A glutamate on one helix of Maturase K from Psyllidae marks this site: it is an acidic side chain with a hydrophobic isoleucine and leucine for neighbours. The binder is an antibody Fv, and residues are numbered sequentially along each chain shown. All structures and binding effects here are model predictions, so experiments might tell a different story.

Target sequence: MEYGIAFWDGSSSADSIFILQKRAIRSIFLLDSRSSCRGLFKSNKILTFYGSFILRLLSLFHHYSHTFPSHAHSYSTRGGGRLIIPRVNHTSYYYLGVTLYNKIPAELKSLNQKLFIDNLKKILIELEPYTIEDFNSANLT

Starting design: VH: QVQLVETGGGLVQPGGSLRLSCEASEIDFEDYKMTWVRQAPGKGLEWVSLIAKIYLSFLSDSLKGRFTVSRDNSKNTMNLEMNSLRAGDTAVYYCARYPKRNDYAIAVWGQGTTVTVSS VL: AIQLTQSPSSLSASVGDRVTITCQATHDIGDDLNWYQQKPGKAPKLLIYDTSKLHTGVPSRFSGSGFGTTFTFTISSLQPEDIATYFCHQRHRHIWIFGPGTKVEIK

Here is the predicted structure of the unmutated complex.
Amino acid sequence: MEYGIAFWDGSSSADSIFILQKRAIRSIFLLDSRSSCRGLFKSNKILTFYGSFILRLLSLFHHYSHTFPSHAHSYSTRGGGRLIIPRVNHTSYYYLGVTLYNKIPAELKSLNQKLFIDNLKKILIELEPYTIEDFNSANLT
Amino acid sequence: QVQLVETGGGLVQPGGSLRLSCEASEIDFEDYKMTWVRQAPGKGLEWVSLIAKIYLSFLSDSLKGRFTVSRDNSKNTMNLEMNSLRAGDTAVYYCARYPKRNDYAIAVWGQGTTVTVSS
Amino acid sequence: AIQLTQSPSSLSASVGDRVTITCQATHDIGDDLNWYQQKPGKAPKLLIYDTSKLHTGVPSRFSGSGFGTTFTFTISSLQPEDIATYFCHQRHRHIWIFGPGTKVEIK
Repeated sequence: MEYGIAFWDGSSSADSIFILQKRAIRSIFLLDSRSSCRGLFKSNKILTFYGSFILRLLSLFHHYSHTFPSHAHSYSTRGGGRLIIPRVNHTSYYYLGVTLYNKIPAELKSLNQKLFIDNLKKILIELEPYTIEDFNSANLT
Repeated sequence: QVQLVETGGGLVQPGGSLRLSCEASEIDFEDYKMTWVRQAPGKGLEWVSLIAKIYLSFLSDSLKGRFTVSRDNSKNTMNLEMNSLRAGDTAVYYCARYPKRNDYAIAVWGQGTTVTVSS
Repeated sequence: AIQLTQSPSSLSASVGDRVTITCQATHDIGDDLNWYQQKPGKAPKLLIYDTSKLHTGVPSRFSGSGFGTTFTFTISSLQPEDIATYFCHQRHRHIWIFGPGTKVEIK
């Protein structure tokens, strides 16, 4: 699963999959091809593609932050003191993961992996993000 | 049946601070999204903020850095903390609530509380 | 950013007249448009949601239609109690946007 995230070539592939997800939702609810999926993901407790992507990425960062010591990478953060998870695969998503993880409240970061995933999933279902920017625009505090 | 009551309005000088509170009368308060909407004298409605969960909220871009929205589910309240107030913040501030399963329209409104920013 | 405009900004009509108000969106918003009534000194009141669906307890003389960027609100037979300002409203993702309002008066 983690390697699936690393293989994506950016927003064009992600947008194509989200389009297919929206078409599937419209088909299930017998909606025409132009109908909005607004609220259908949330009401059915289904993550959007971007919600699922964010959940998996941040679950990875949370897992490694609790598994590895705070000084596993000497180049992690000079001024912030925040941990950089030792990389398994140093891909284009590394800096995105750090940026998004830094938005997570300390209260959530202190939870064990199961509780972190459960709580973050509830947030992402409610947010129903259509883009990464939808997550960045939210206040999580 | 459901009632929303705003408190905390008043007269304040520019640069001052106020804290508005909205108390809801319903049992399952934590299941509802809540919003603040303001209306300057003689003007239209302007969205201020929404709070969906204790840790999930949104503010109007023009108010970020000055206003903060929060909720206390144990007291059935939503709060708006307003700092660095300006004359342009003078308005009636309404607390409002969405339906439980339909969060695209605002169904329940309070009576409003007036904030006046004047020297 | 999405903006909503309304026309006319105000109107006067006689009791029994048909009244029509238009709301325009700068982007396609599907059927995600709501209408509110605000009487002087009172809080707004939801009349119509999702373009055409009447909120509970709203009289049938109120109706709405449209799709995409152009929306219409109609009072089929204006009554004295309909003196109010009417606002269109749209939720765009996580931002709520109101139209500027249309003031309706009795002649």

That glutamate is target E126, which initially forms a salt bridge with heavy-chain K33. CDR-H2 covers target I123 and L127, while heavy-chain D103 pairs with target K42 and light-chain D32 with target R38. Each candidate is made from, and compared with, the best design so far, called the reference.

## Candidate 1: light-chain D50N

Light-chain D50N, in CDR-L2, is predicted to be harmful, so the reference stays. The aspartate has no stable contact with the target, and the mutant cannot be placed reliably. The contacts do not explain why removing this charge matters.

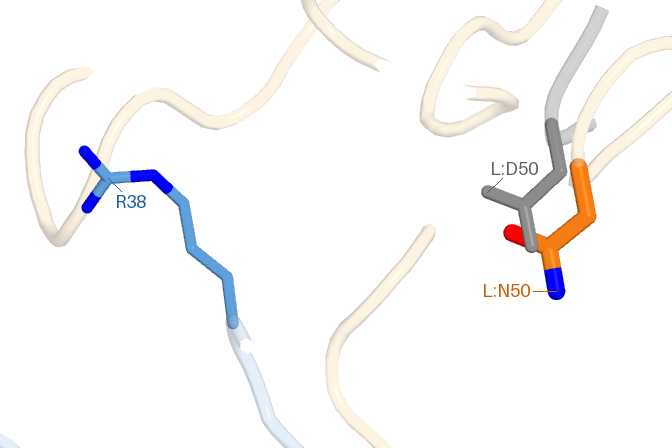
Light-chain D50N is shown with target R38, with the old side chain in gray, the new one in orange and the target residue in blue. Each close-up shows one of several predicted models, with close polar atoms joined by dashes; a bond that most other predictions lack is treated as absent in the text.

## Candidate 2: heavy-chain I54F and P99G

With heavy-chain I54F and P99G, predicted binding is improved, and both are kept. In CDR-H2, I54 only grazes target T141, whereas F54 lies against target K122, I123 and E126. Heavy-chain Y55 moves from target I123 to L140 and T141.

Position 99, in CDR-H3, has no steady contact before or after. Better coverage of the helix by the ring is a plausible explanation, but the two mutations are not separated.

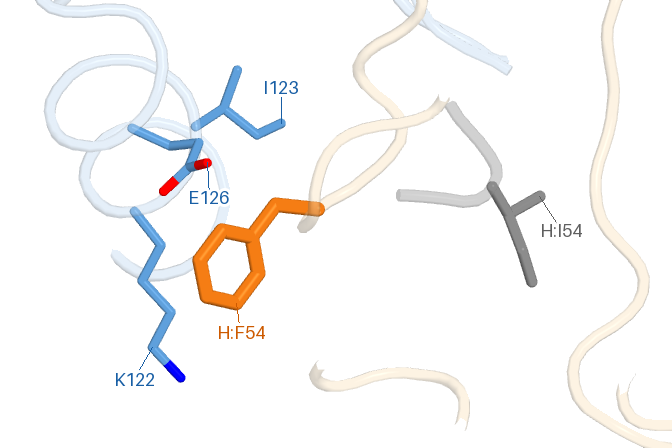
Heavy-chain I54F is shown with target K122, I123 and E126, with the old binder laid onto the new pose.

## Candidate 3: heavy-chain L56Y

Heavy-chain L56Y ranks far worse and is dropped. This CDR-H2 leucine nestles among target I123, E126, L127 and L140, and the tyrosine version has no dependable pose. The loop, with its present sequence, may struggle to accommodate the larger ring.

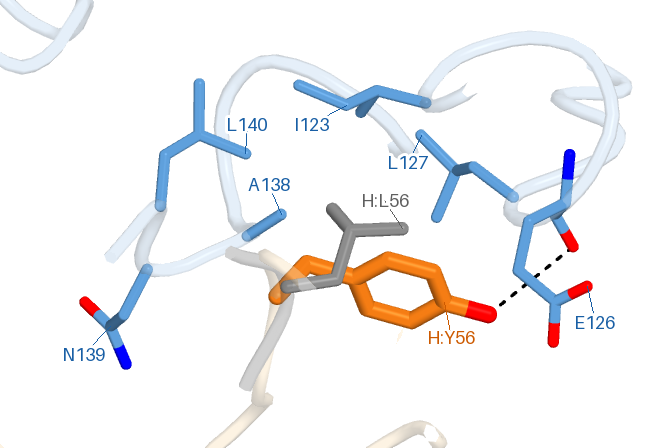
Heavy-chain L56Y is shown among target I123, E126, L127 and L140.

## Candidate 4: heavy-chain Y55R

Heavy-chain Y55R is expected to give a stronger binder, which becomes the reference. The tyrosine rests against target L108, L140 and T141. Arginine gives up L108 and L140, keeps the backbone hydrogen bonding to T141 and adds a salt bridge to target E107.

Charge pairing appears to suit this CDR-H2 position. Elsewhere, heavy-chain Y104 gains a hydrogen bond to target E128, while light-chain R93 loses its salt bridge to target D134.

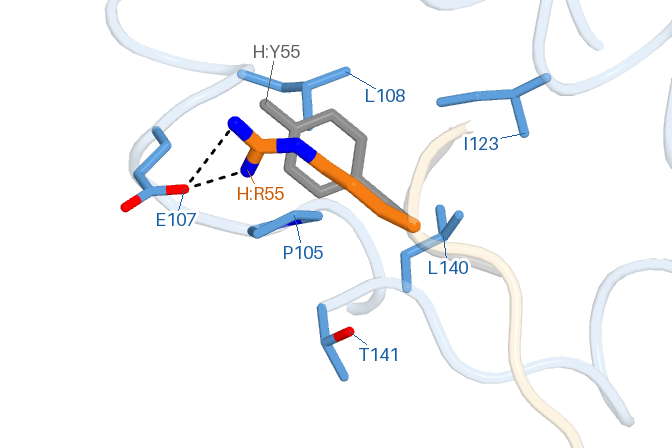
Heavy-chain Y55R is shown with target E107, L108, L140 and T141.

## Candidate 5: heavy-chain L59R

Heavy-chain L59R leaves predicted binding essentially unchanged and is not kept. In CDR-H2, a glancing contact with target N139 becomes a hydrogen bond. Such bonds compete with water, which may be why this one adds so little.

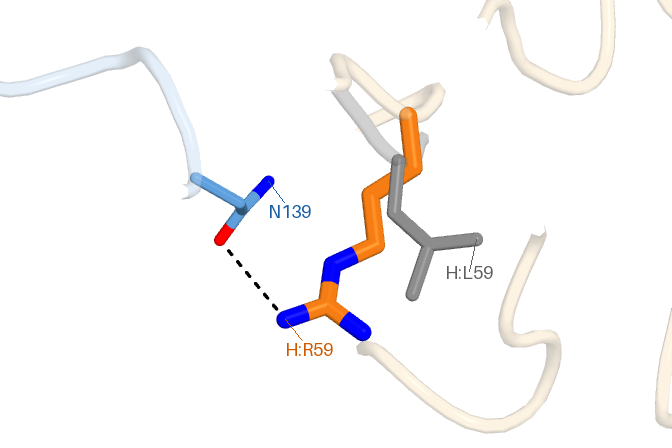
Heavy-chain L59R is shown beside target N139.

## Candidate 6: heavy-chain F58L and Y104K, light-chain R91Y

Combining heavy-chain F58L and Y104K with light-chain R91Y has a strongly negative predicted effect, and none is kept. In the reference, heavy-chain F58 covers target L127, S137 and A138, heavy-chain Y104 contacts target R38 and E128, and light-chain R91 sits near target R38. The mutant complex is too uncertain to read, so no single mutation can be blamed.

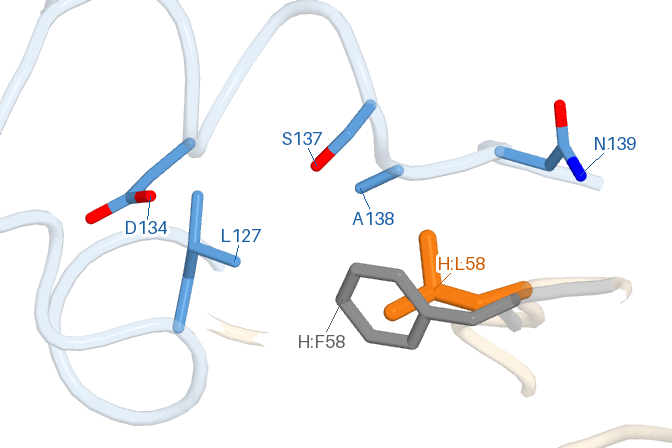
Heavy-chain F58L is laid onto the earlier pose beside target L127, S137 and A138.

## Candidate 7: heavy-chain L56Y

Heavy-chain L56Y, made on the current reference, is predicted to be helpful and is carried forward. Like leucine, tyrosine contacts target E126, L127 and L140. It trades target I123 for A138 and adds a hydrogen bond to the E126 backbone, while heavy-chain R55 picks up I123.

Only heavy-chain Y55R distinguishes this from candidate 3. A flexible arginine next door may let the loop seat a ring that it could not fit beside another tyrosine.

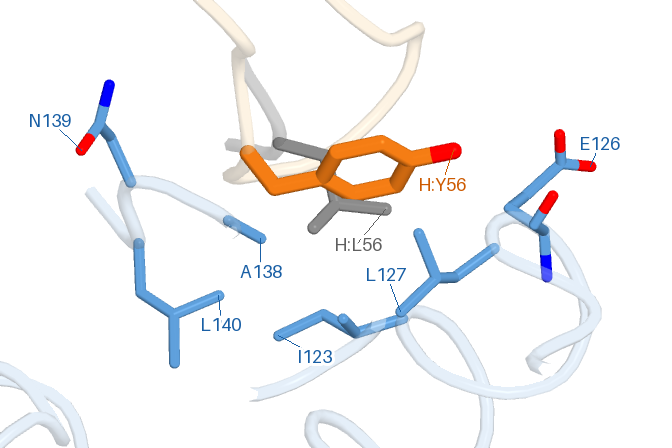
Heavy-chain L56Y is shown with target E126, L127, A138 and L140.

## Candidate 8: light-chain G30R

Light-chain G30R ranks about the same, so glycine stays. This CDR-L1 position goes from no regular contact to touching target R34 and S36 and hydrogen bonding to the backbone of S33 and R34. The arginine also approaches target R26, and that repulsion may cancel the gain.

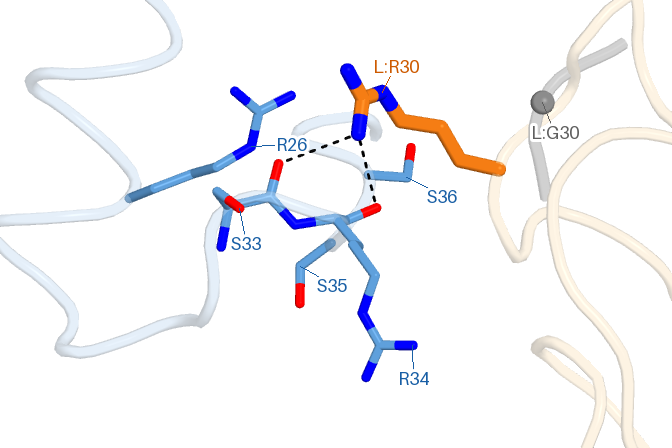
Light-chain G30R is shown with target R26, S33, R34 and S36.

## Candidate 9: heavy-chain F54L, Y56L and F58G

With heavy-chain F54L, Y56L and F58G, predicted binding is sharply reduced, and the reference stands. The original rings span the target from N119 to L127 and across to A138 and L140. Without them, no convincing pose emerges. Lost hydrophobic coverage is a likely cause, though each mutation's share is unclear.

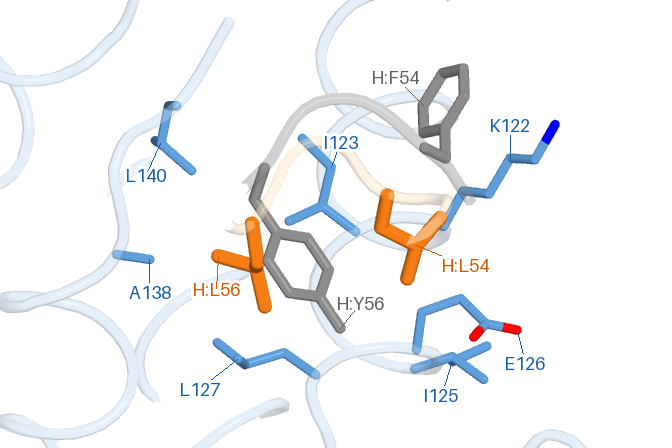
Heavy-chain Y56L and F54L are laid onto the earlier pose with target K122, I123, E126 and L127.

## Candidate 10: heavy-chain Y104R

The heavy-chain Y104R mutant is expected to be a weaker binder and is set aside. The CDR-H3 tyrosine leans on target E128 and hydrogen bonds to it. Arginine forms no salt bridge there and merely brushes target R38, whose positive charge may make the area unwelcoming.

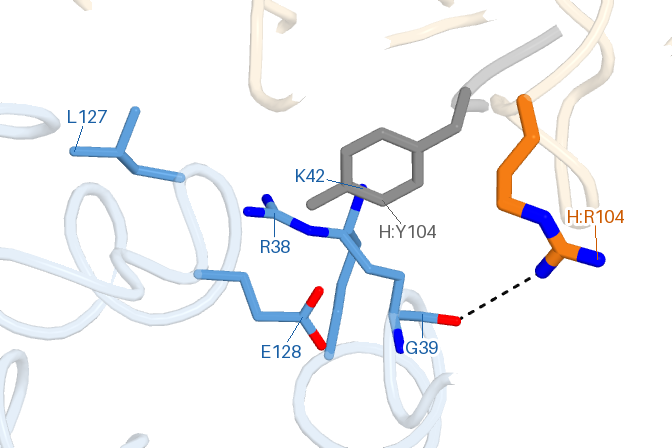
Heavy-chain Y104R is shown with target R38, K42 and E128.

## Candidate 11: light-chain R91Q

Light-chain R91Q is predicted to be harmless but brings no gain, so it is not adopted. Glutamine removes a CDR-L3 positive charge near target R38 and makes no lasting contact of its own. That apparent repulsion seems to cost little.

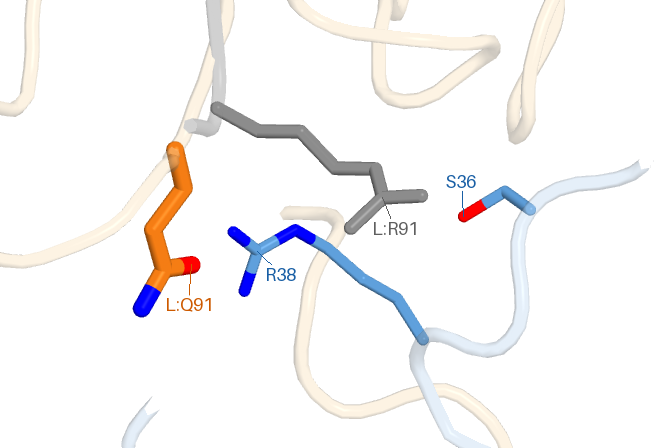
Light-chain R91Q is shown with target S36 and R38.

## Candidate 12: heavy-chain F58M

Heavy-chain F58M is predicted to be very harmful and is discarded. Methionine holds none of the ring's contacts with target L127, S137 and A138. The pose shifts, and heavy-chain R55 loses its salt bridge to target E107. This suggests that the flat, rigid ring helps position all of CDR-H2.

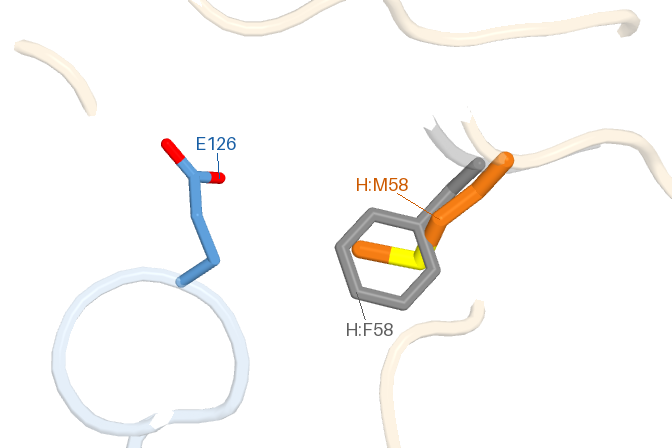
Heavy-chain F58M is shown with target E126, with the old binder laid onto the new pose.

## Candidate 13: light-chain R93K

For light-chain R93K, the predicted effect is neutral, and arginine remains. It lies against target D134 and near target R38, whereas lysine only skims D134. This CDR-L3 contact appears to contribute little.

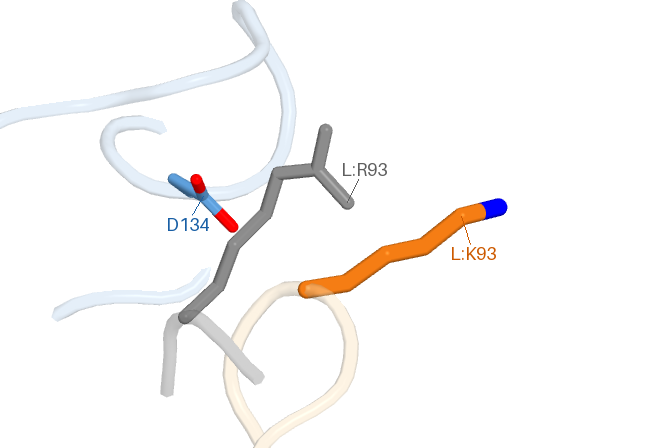
Light-chain R93K is shown with target D134, with the old binder laid onto the new pose.

## Candidate 14: heavy-chain S57R, L59P and D103I

Together, heavy-chain S57R, L59P and D103I rank far worse and are dropped. In the reference, S57 bonds backbone to backbone with target N139, L59 grazes the same residue, and D103 forms a salt bridge with target K42. The mutant's placement is unreliable. Losing that charge pair or straining CDR-H2 with proline could be responsible, but neither is isolated.

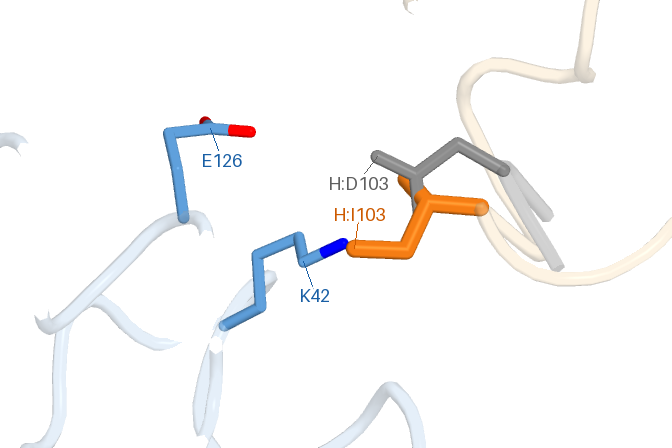
Heavy-chain D103I is laid onto the earlier pose with target K42 and E126.

## Candidate 15: heavy-chain R55K and D103Y

Heavy-chain R55K with D103Y is expected to make a much weaker binder, so neither is kept. Lysine still contacts target I123 and T141 but loses the salt bridge to E107. Tyrosine touches target K42 and hydrogen bonds to E126, but cannot pair charges with K42. The new bonds seem a poor exchange for the salt bridges, though either mutation could dominate.

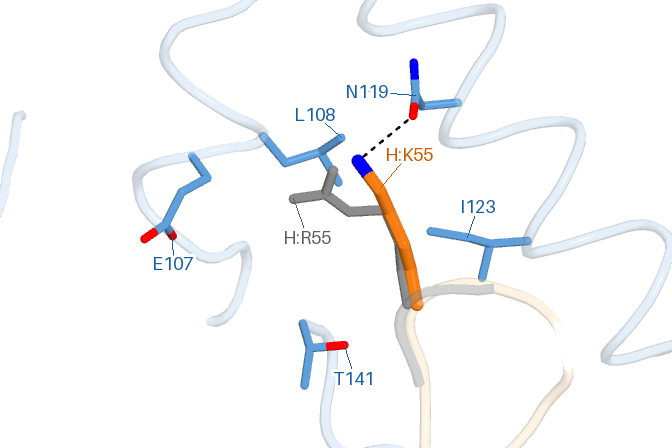
Heavy-chain R55K is shown with target E107, I123 and T141.

## Candidate 16: heavy-chain E30S, K33R and S57T

With heavy-chain E30S, K33R and S57T, the predicted effect is positive, and all are kept. In CDR-H1, position 30 has no stable contact either way. K33 no longer pairs with target E126 in the reference, whereas R33 forms a salt bridge to it and bonds to its backbone, while remaining near target K42.

In CDR-H2, T57 keeps the backbone pairing with target N139 and adds further hydrogen bonding to it. The backbones of heavy-chain K53 and F54 also gain bonds to target E126. A richer polar network may explain the gain, but credit belongs to the set.

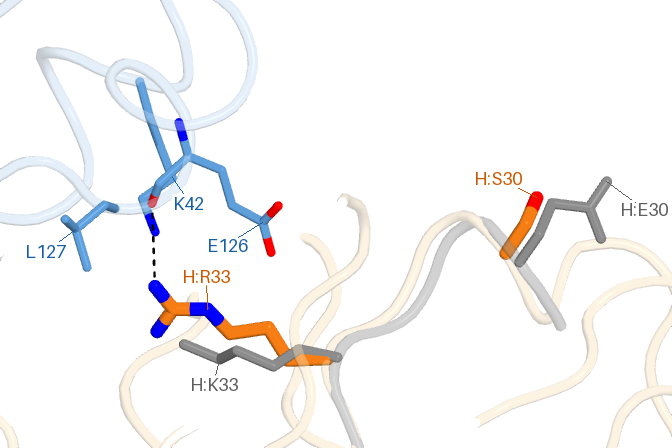
Heavy-chain K33R and E30S are shown with target K42, E126 and L127.

## What the target wants

Candidate 16 is the best design overall and ranks far better than the start, with a confidently predicted interface. It carries heavy-chain E30S, K33R, I54F, Y55R, L56Y, S57T and P99G, and the original light chain.

Final design: VH: QVQLVETGGGLVQPGGSLRLSCEASEIDFSDYRMTWVRQAPGKGLEWVSLIAKFRYTFLSDSLKGRFTVSRDNSKNTMNLEMNSLRAGDTAVYYCARYGKRNDYAIAVWGQGTTVTVSS VL: AIQLTQSPSSLSASVGDRVTITCQATHDIGDDLNWYQQKPGKAPKLLIYDTSKLHTGVPSRFSGSGFGTTFTFTISSLQPEDIATYFCHQRHRHIWIFGPGTKVEIK

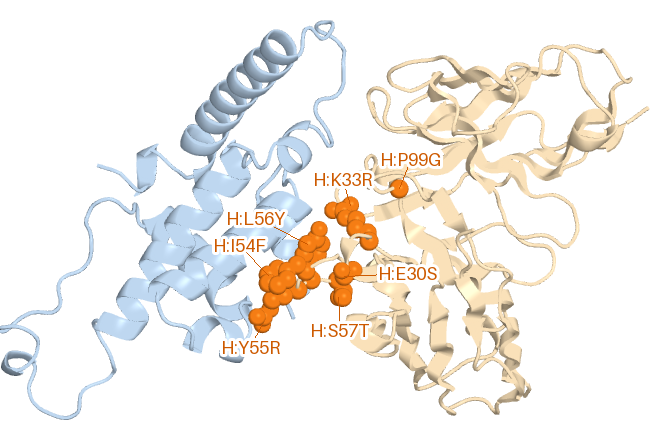
The whole final complex is shown with the target in pale blue, the binder in pale orange and the side chains that differ from the start as orange spheres.

The predictions favor an aromatic CDR-H2 over the target's hydrophobic patch around I123, L127, A138 and L140. Heavy-chain F54, Y56 and F58 supply that surface. Single mutations support F58 and Y56, the latter only once R55 is present, while F54 arrives as part of a pair.

Around this core, they favor matched polar partners: heavy-chain R55 for target E107, heavy-chain Y104 for target E128, and a backbone at heavy-chain position 57 that pairs with target N139. Heavy-chain R33 for target E126 and heavy-chain D103 for target K42 fit the same pattern, on evidence from combined mutations.

They argue against stripping the CDR-H2 rings, giving up the salt bridges to target E107 and K42 together, placing a positive charge at heavy-chain position 104, or changing light-chain D50 to asparagine. Extra hydrogen bonds from arginines at heavy-chain position 59 or light-chain position 30 bring no predicted benefit.